Q: What surface does the binder cover on this target, a DUF4258 domain-containing protein from Desulfitobacterium?

The target sequence is MCDLGIEGRCQNPVECEKRRLIFKAQNEKMLELFGHTEFELFKRAFKEKGFDSLKKDPKRTHSADRAYERAISEAEIRSVFKNGDIVEYYQGNGIKKMLLWGFHYLGRKKYRPIHVVLKKEMTESMWEIATVYDPRSQPWLWNKEIYSERICFCKKRFL

The starting minibinder is MAEKIVIEELNVELYEADGKFYDKNGKLLTSKQRRELKIRAFKLLPGPKADKDEILKFLREAFSQ

A: It covers strands bearing the target's D85, V87, W101, F103 and Y111, bordered by charged helices and by loops carrying K109 and I146. A binder helix lies across this patch, and the loop after it reaches the edges. All structures and outcomes here are predictions from modeled complexes, not measurements.

Q: What does P48Y+Q65L do? Both sit in the binder's loop, where P48 grazes the target's K109 and Q65 grazes its K47.

A: The pair is predicted to be helpful and becomes the best design so far. Y48 makes no lasting contact, but L65 lies against the target's K43 and K47, with a backbone hydrogen bond to the latter. Binder G47 now bonds to K109 backbone to backbone. Leucine plausibly suits the lysines' hydrocarbon stems, though neither change is tested alone.

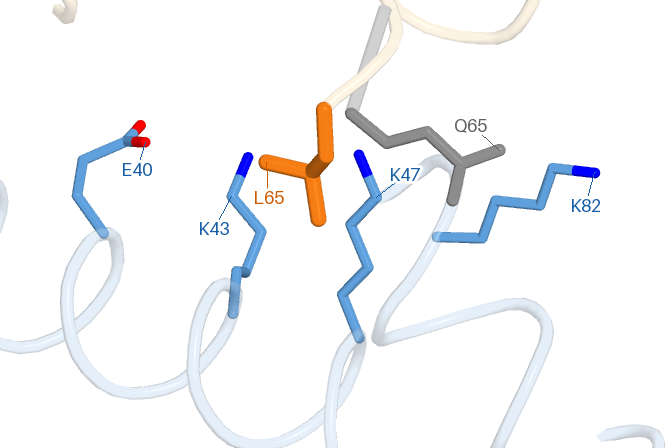
Q65L near target E40, K43, K47 and K82, with the old side chain gray, the new one orange and target residues blue. In every panel, a dashed line is a polar contact in that particular model; only those that persist from model to model count as bonds in the text.

Q: And K38N+F42S, in the helix? K38 forms a salt bridge with target D85 and a hydrogen bond to G84's backbone, close to the like-charged target K43. F42 nestles among target W101, F103, Y111 and I146.

A: This variant scores far below the best design so far, with no reliable placement on the target. Losing both a charge pair and a large hydrophobic contact probably explains it.

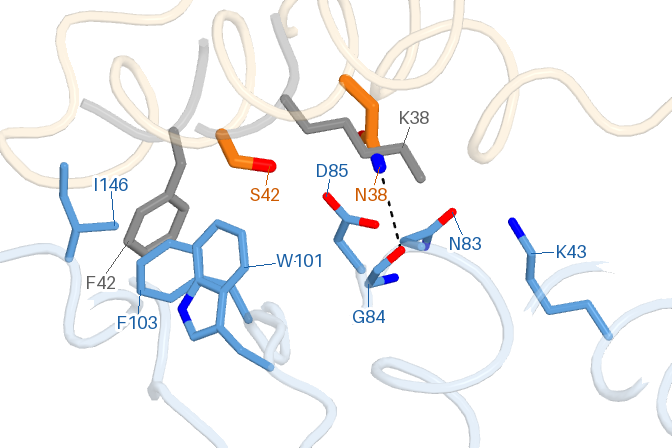
F42S and K38N near target D85, W101, F103 and I146.

Q: What about I39P+K43F+L45E? Along the binder's helix, I39 touches target W101 and S148, K43 touches I146, and L45 touches Y111.

A: It is predicted to be very harmful, leaving the binding position uncertain. Proline may break the helix, and glutamate puts a charge beside an aromatic ring, but their effects cannot be separated from K43F.

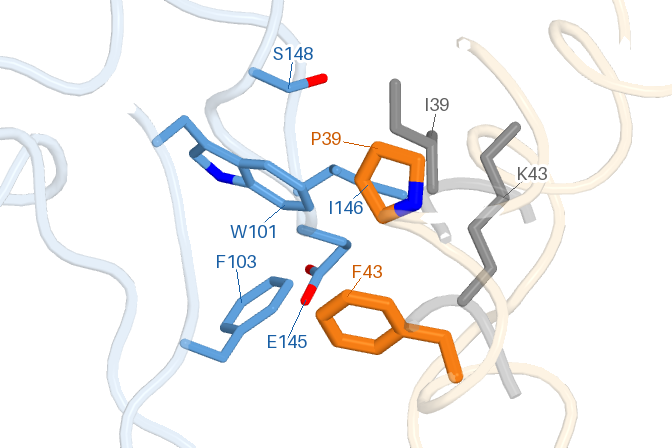
I39P and K43F near target W101, I146 and S148.

Q: How does R35W+K43F fare? In the helix, R35 pairs with target E28 and leans on D85, while binder K43 meets I146.

A: It scores far below the best design so far, and no dependable complex emerges. Both changes swap a flexible positive side chain for a rigid ring, perhaps a poor match for the acidic residues around position 35.

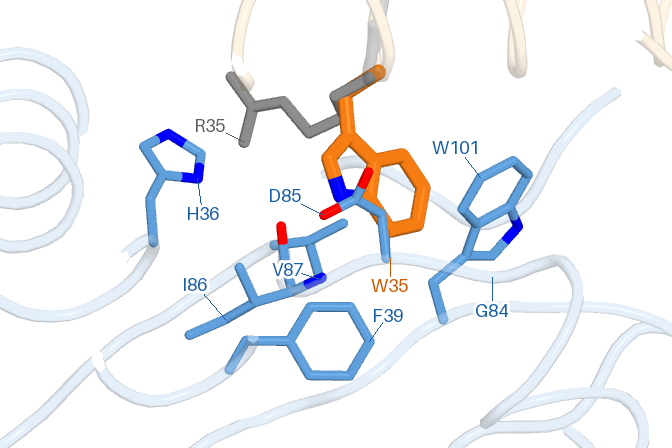
R35W overlaid on the earlier design's pose, near target H36, D85, I86 and V87.

Q: Take F42K+K49W. Binder F42 sits in the target's aromatic cluster, and K49, in the loop, only brushes target K109.

A: Predicted harm is large, and the binder finds no settled position. A charged lysine among hydrophobic side chains is the likelier cause, although the tryptophan may contribute.

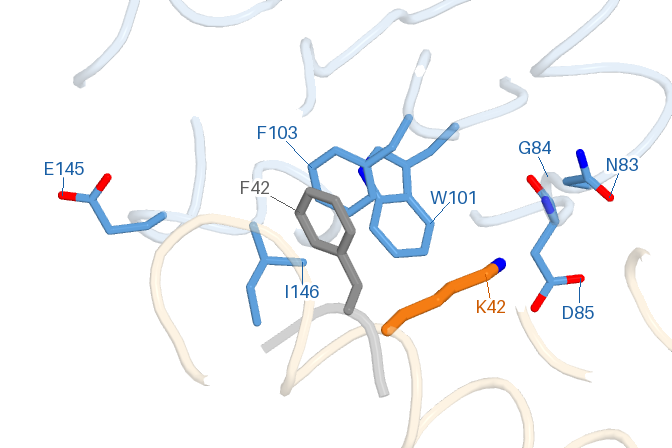
F42K near target W101, F103 and I146.

Q: What happens with R35V+K43R+E54D? Binder R35 contacts target E28 and D85, binder K43 contacts I146, and E54 in the loop makes a salt bridge with K109.

A: The variant scores far below the best design so far, without a trustworthy pose. Two changes keep their charge, while valine removes one and favors helices less. That makes R35V a suspect, though the shorter aspartate might also miss K109.

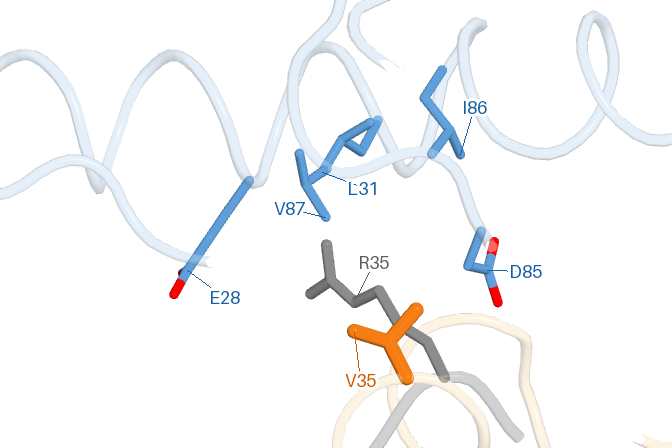
R35V near target E28, D85 and I86.

Q: And E61A+L65M, in the loop? E61 forms a salt bridge with target K82, and L65 rests against the target's K43 and K47.

A: This is predicted to be harmless, scoring about level, so the best design so far stays. A61 only skims K82, and M65 keeps contact with K47 alone. The salt bridge appears dispensable, perhaps because water competes for it, and methionine seems an adequate hydrophobic substitute.

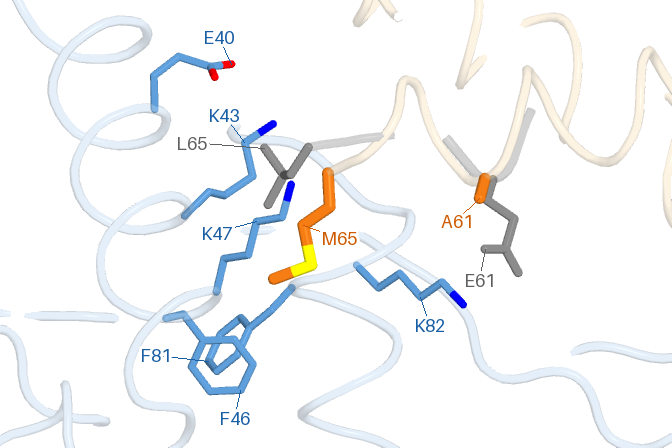
L65M and E61A near target K43, K47 and K82.

Q: What of F58T+L65R? The loop's F58 lies against target N83 and F103, and L65 against the two target lysines.

A: It is predicted to be strongly harmful, and the complex is no longer well defined. Threonine probably cannot cover what the ring does, and arginine brings positive charge toward positive neighbors.

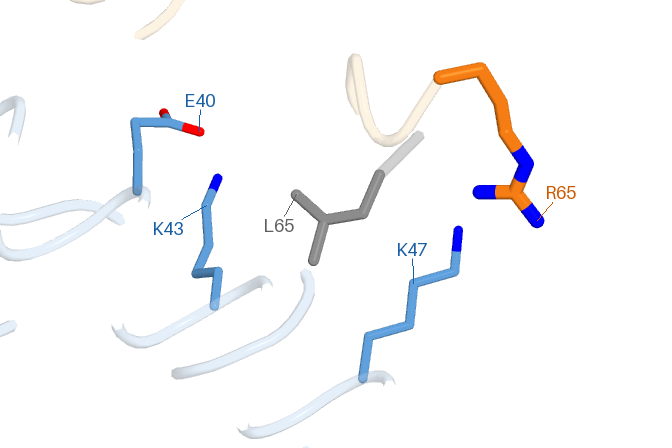
L65R overlaid on the earlier design's pose, near target E40, K43 and K47.

Q: How about S31I+K32R, early in the helix? S31 touches target H36, and K32 pairs with target E28.

A: The pair scores far below the best design so far and yields no convincing arrangement. Arginine preserves the charge, so the bulkier, branched isoleucine beside H36 is a possible cause, but the contacts don't settle it.

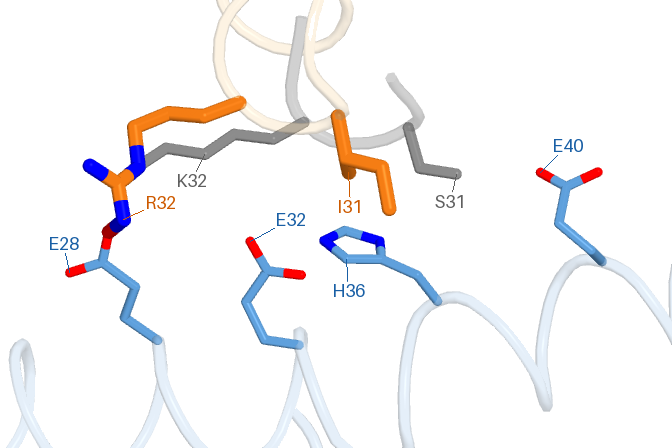
K32R and S31I near target E28, E32 and H36.

Q: What does K38P+K43Q do? Binder K38 bonds with target D85 and G84, and binder K43 lies along I146.

A: It is predicted to be very harmful, with the binder's placement in doubt. Proline removes the charge facing D85 and lacks the backbone hydrogen a helix needs, either of which could matter. Glutamine's share is unknown.

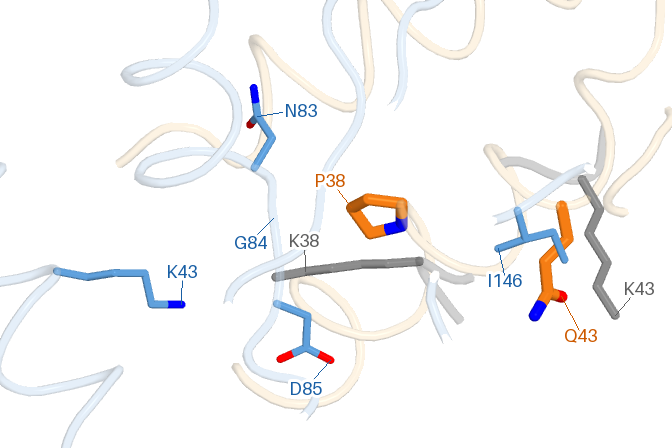
K38P and K43Q near target G84, D85 and I146.

Q: And F42S+E61K? Binder F42 contacts the aromatic cluster, and E61 pairs with target K82.

A: This scores far below the best design so far, again lacking a credible pose. Serine probably leaves the cluster uncovered. Although E61's salt bridge seems expendable, reversing its charge could add repulsion.

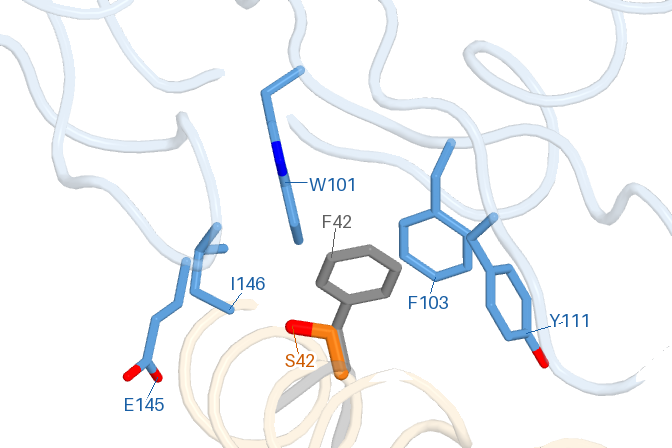
F42S overlaid on the earlier design's pose, near target W101, F103, Y111 and I146.

Q: What about R35Q+L45V? Binder R35 reaches target E28 and D85, and L45 rests on Y111.

A: The prediction is of severe harm, with no clear docking position. Glutamine is polar but uncharged, and valine is shorter than leucine, so the helix may lose its hold in two places.

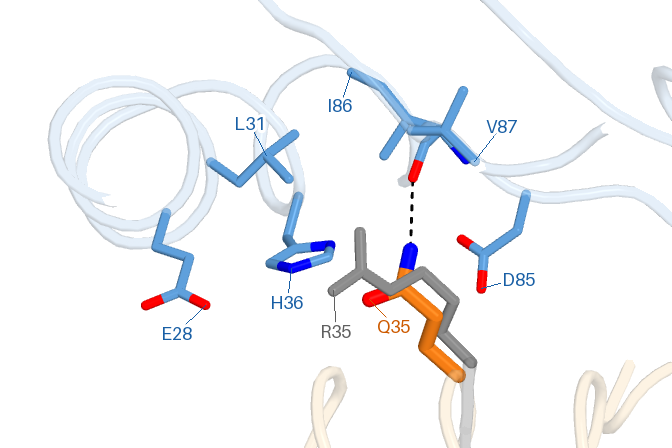
R35Q near target E28, D85 and I86.

Q: How does S31A+I39F fare? Binder S31 touches target H36, and I39 touches W101 and S148.

A: It scores above the best design so far and takes its place. A31 still meets H36. F39 keeps isoleucine's partners and adds target V87 and I146, while binder K43 gains contact with E145. The ring probably fills this hydrophobic patch more fully, and alanine may steady the helix.

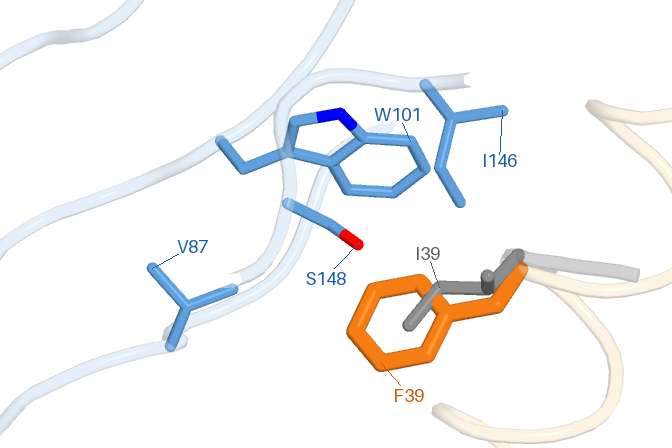
I39F near target V87, W101, I146 and S148.

Q: From there, what does R34F+K43H+L45T do? In the binder's helix, R34 just reaches target E40, K43 lies against E145 and I146, and L45 against Y111.

A: It is predicted to be highly harmful, and no pose is dependable. Two long positive side chains are lost near glutamates, and Y111 gets a smaller, more polar partner. Any of these could be responsible.

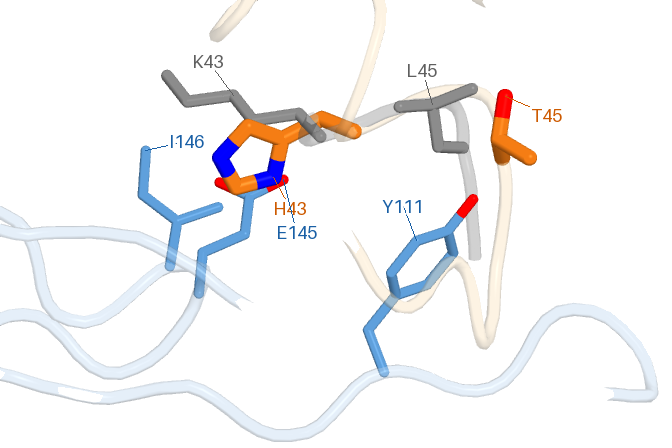
K43H and L45T overlaid on the earlier design's pose, near target Y111, E145 and I146.

Q: And F42V+A62M? Binder F42 sits against target W101, F103, Y111 and I146, and the loop's A62 against N83.

A: The variant scores far below the best design so far, its position unresolved. Valine is hydrophobic but probably too small to span the cluster, and methionine may crowd N83.

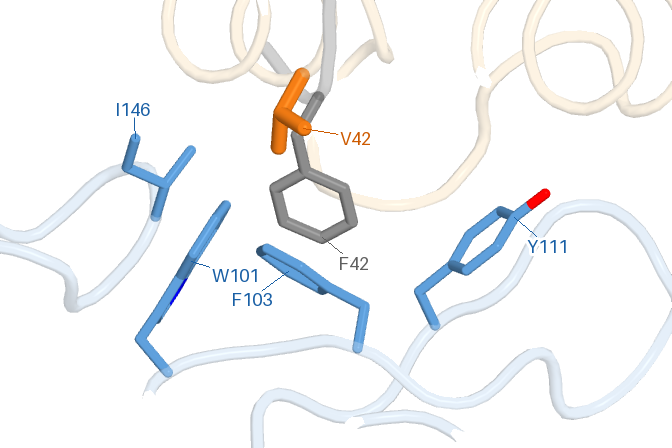
F42V near target W101, F103, Y111 and I146.

Q: What happens with F39I+Y48W? Binder F39 touches target V87, W101, I146 and S148, while Y48 brushes K109.

A: It is predicted to be very harmful. I39 retains only W101 and S148, binder K43 loses E145, and W48 still only brushes K109. This supports a role for the ring at 39, though Y48W is not ruled out.

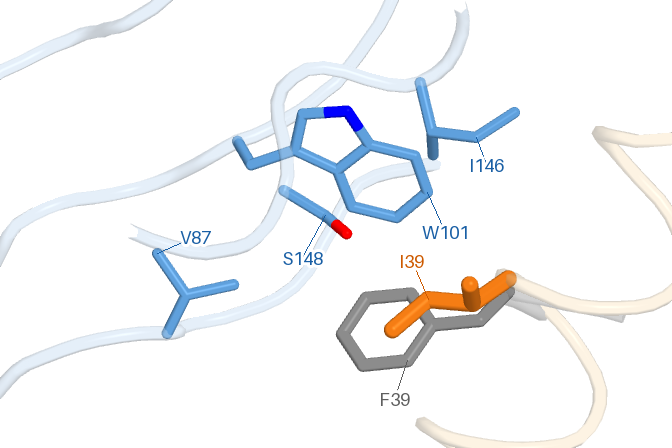
F39I near target V87, W101, I146 and S148.

Q: What about A31I+F39K? Binder A31 meets target H36, and F39 covers the patch around W101.

A: This scores far below the best design so far. I31 still touches H36. K39 reaches W101 and I146 but not V87 or S148, and binder K43 loses E145. A slim, charged side chain probably replaces the ring poorly, and isoleucine at 31 may add to the cost.

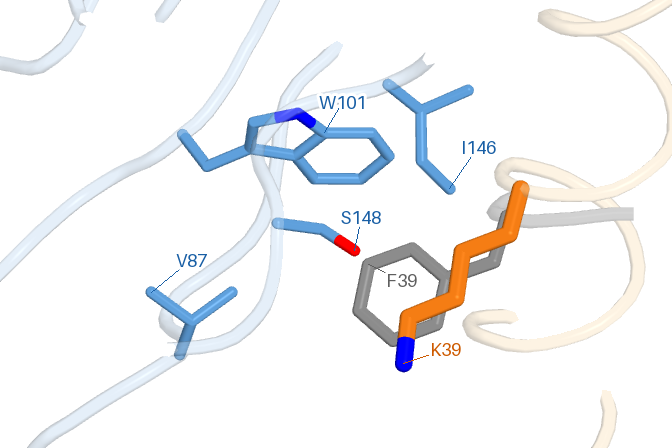
F39K near target V87, W101, I146 and S148.

Q: And R35L+E61W? Binder R35 now leans on target D85 and hydrogen-bonds to I86's backbone, while E61 pairs with K82.

A: The pair is predicted to be strongly harmful, with no secure placement. Leucine cannot make that hydrogen bond or complement the aspartate, and tryptophan's bulk may also interfere.

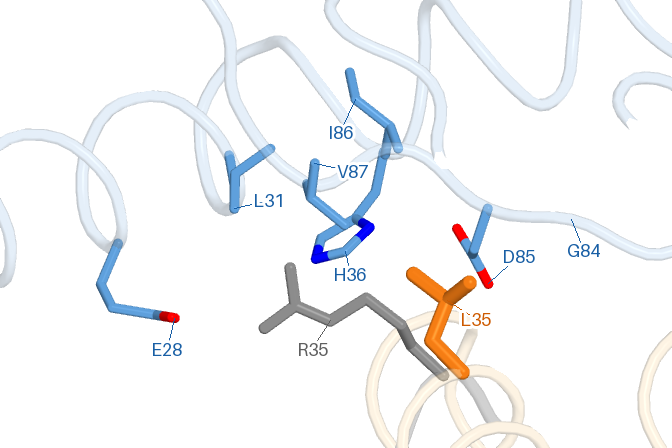
R35L overlaid on the earlier design's pose, near target E28, D85 and I86.

Q: What does P46R+G47T+F58Y do? Binder P46 ends the helix against target Y111. In the loop, G47 bonds to K109's backbone, and F58 touches N83 and F103.

A: It scores above the best design so far and is carried forward. R46 keeps Y111 and hydrogen-bonds to E145's backbone. Y58 keeps both partners and hydrogen-bonds to N83's backbone. T47 loses the bond to K109 and only grazes it. The new bonds plausibly outweigh that loss, but no single change can be credited.

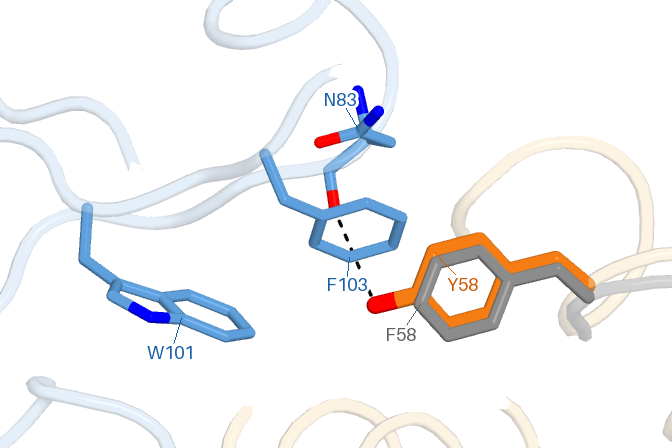
F58Y near target N83, W101 and F103.

Q: Which design is best overall?

A: That one, combining S31A+I39F+P46R+G47T+P48Y+F58Y+Q65L. It scores far above the start, with a confidently predicted interface.

Its sequence is MAEKIVIEELNVELYEADGKFYDKNGKLLTAKQRRELKFRAFKLLRTYKADKDEILKYLREAFSL

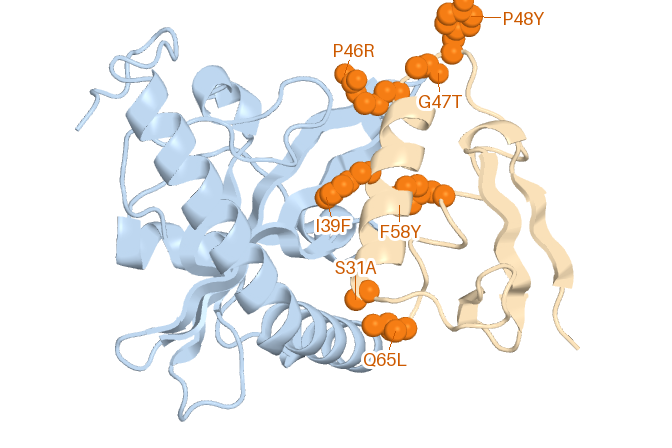
The final complex, with the target pale blue, the binder pale orange and side chains that differ from the start as orange spheres.

Q: So what does this target want from a binder?

A: The predictions favor an aromatic core, with binder F39 and F42 covering the target's surface around W101 and I146, and L45 against Y111. Beside it they favor long positive side chains, with binder R35 and K38 facing D85 and the neighboring backbone, and binder K43 along E145 and I146. At the edges they favor a small residue at 31, a ring at 58, and leucine or methionine at 65 against target K47. Hydrogen bonds from binder R46 and Y58 to the target's backbone appear useful, while E61's salt bridge looks optional.

Since changes always come in groups, each preference is an inference. The predictions disfavor prolines within the helix, small or charged replacements in the aromatic core, and removal of the positive charges facing target D85.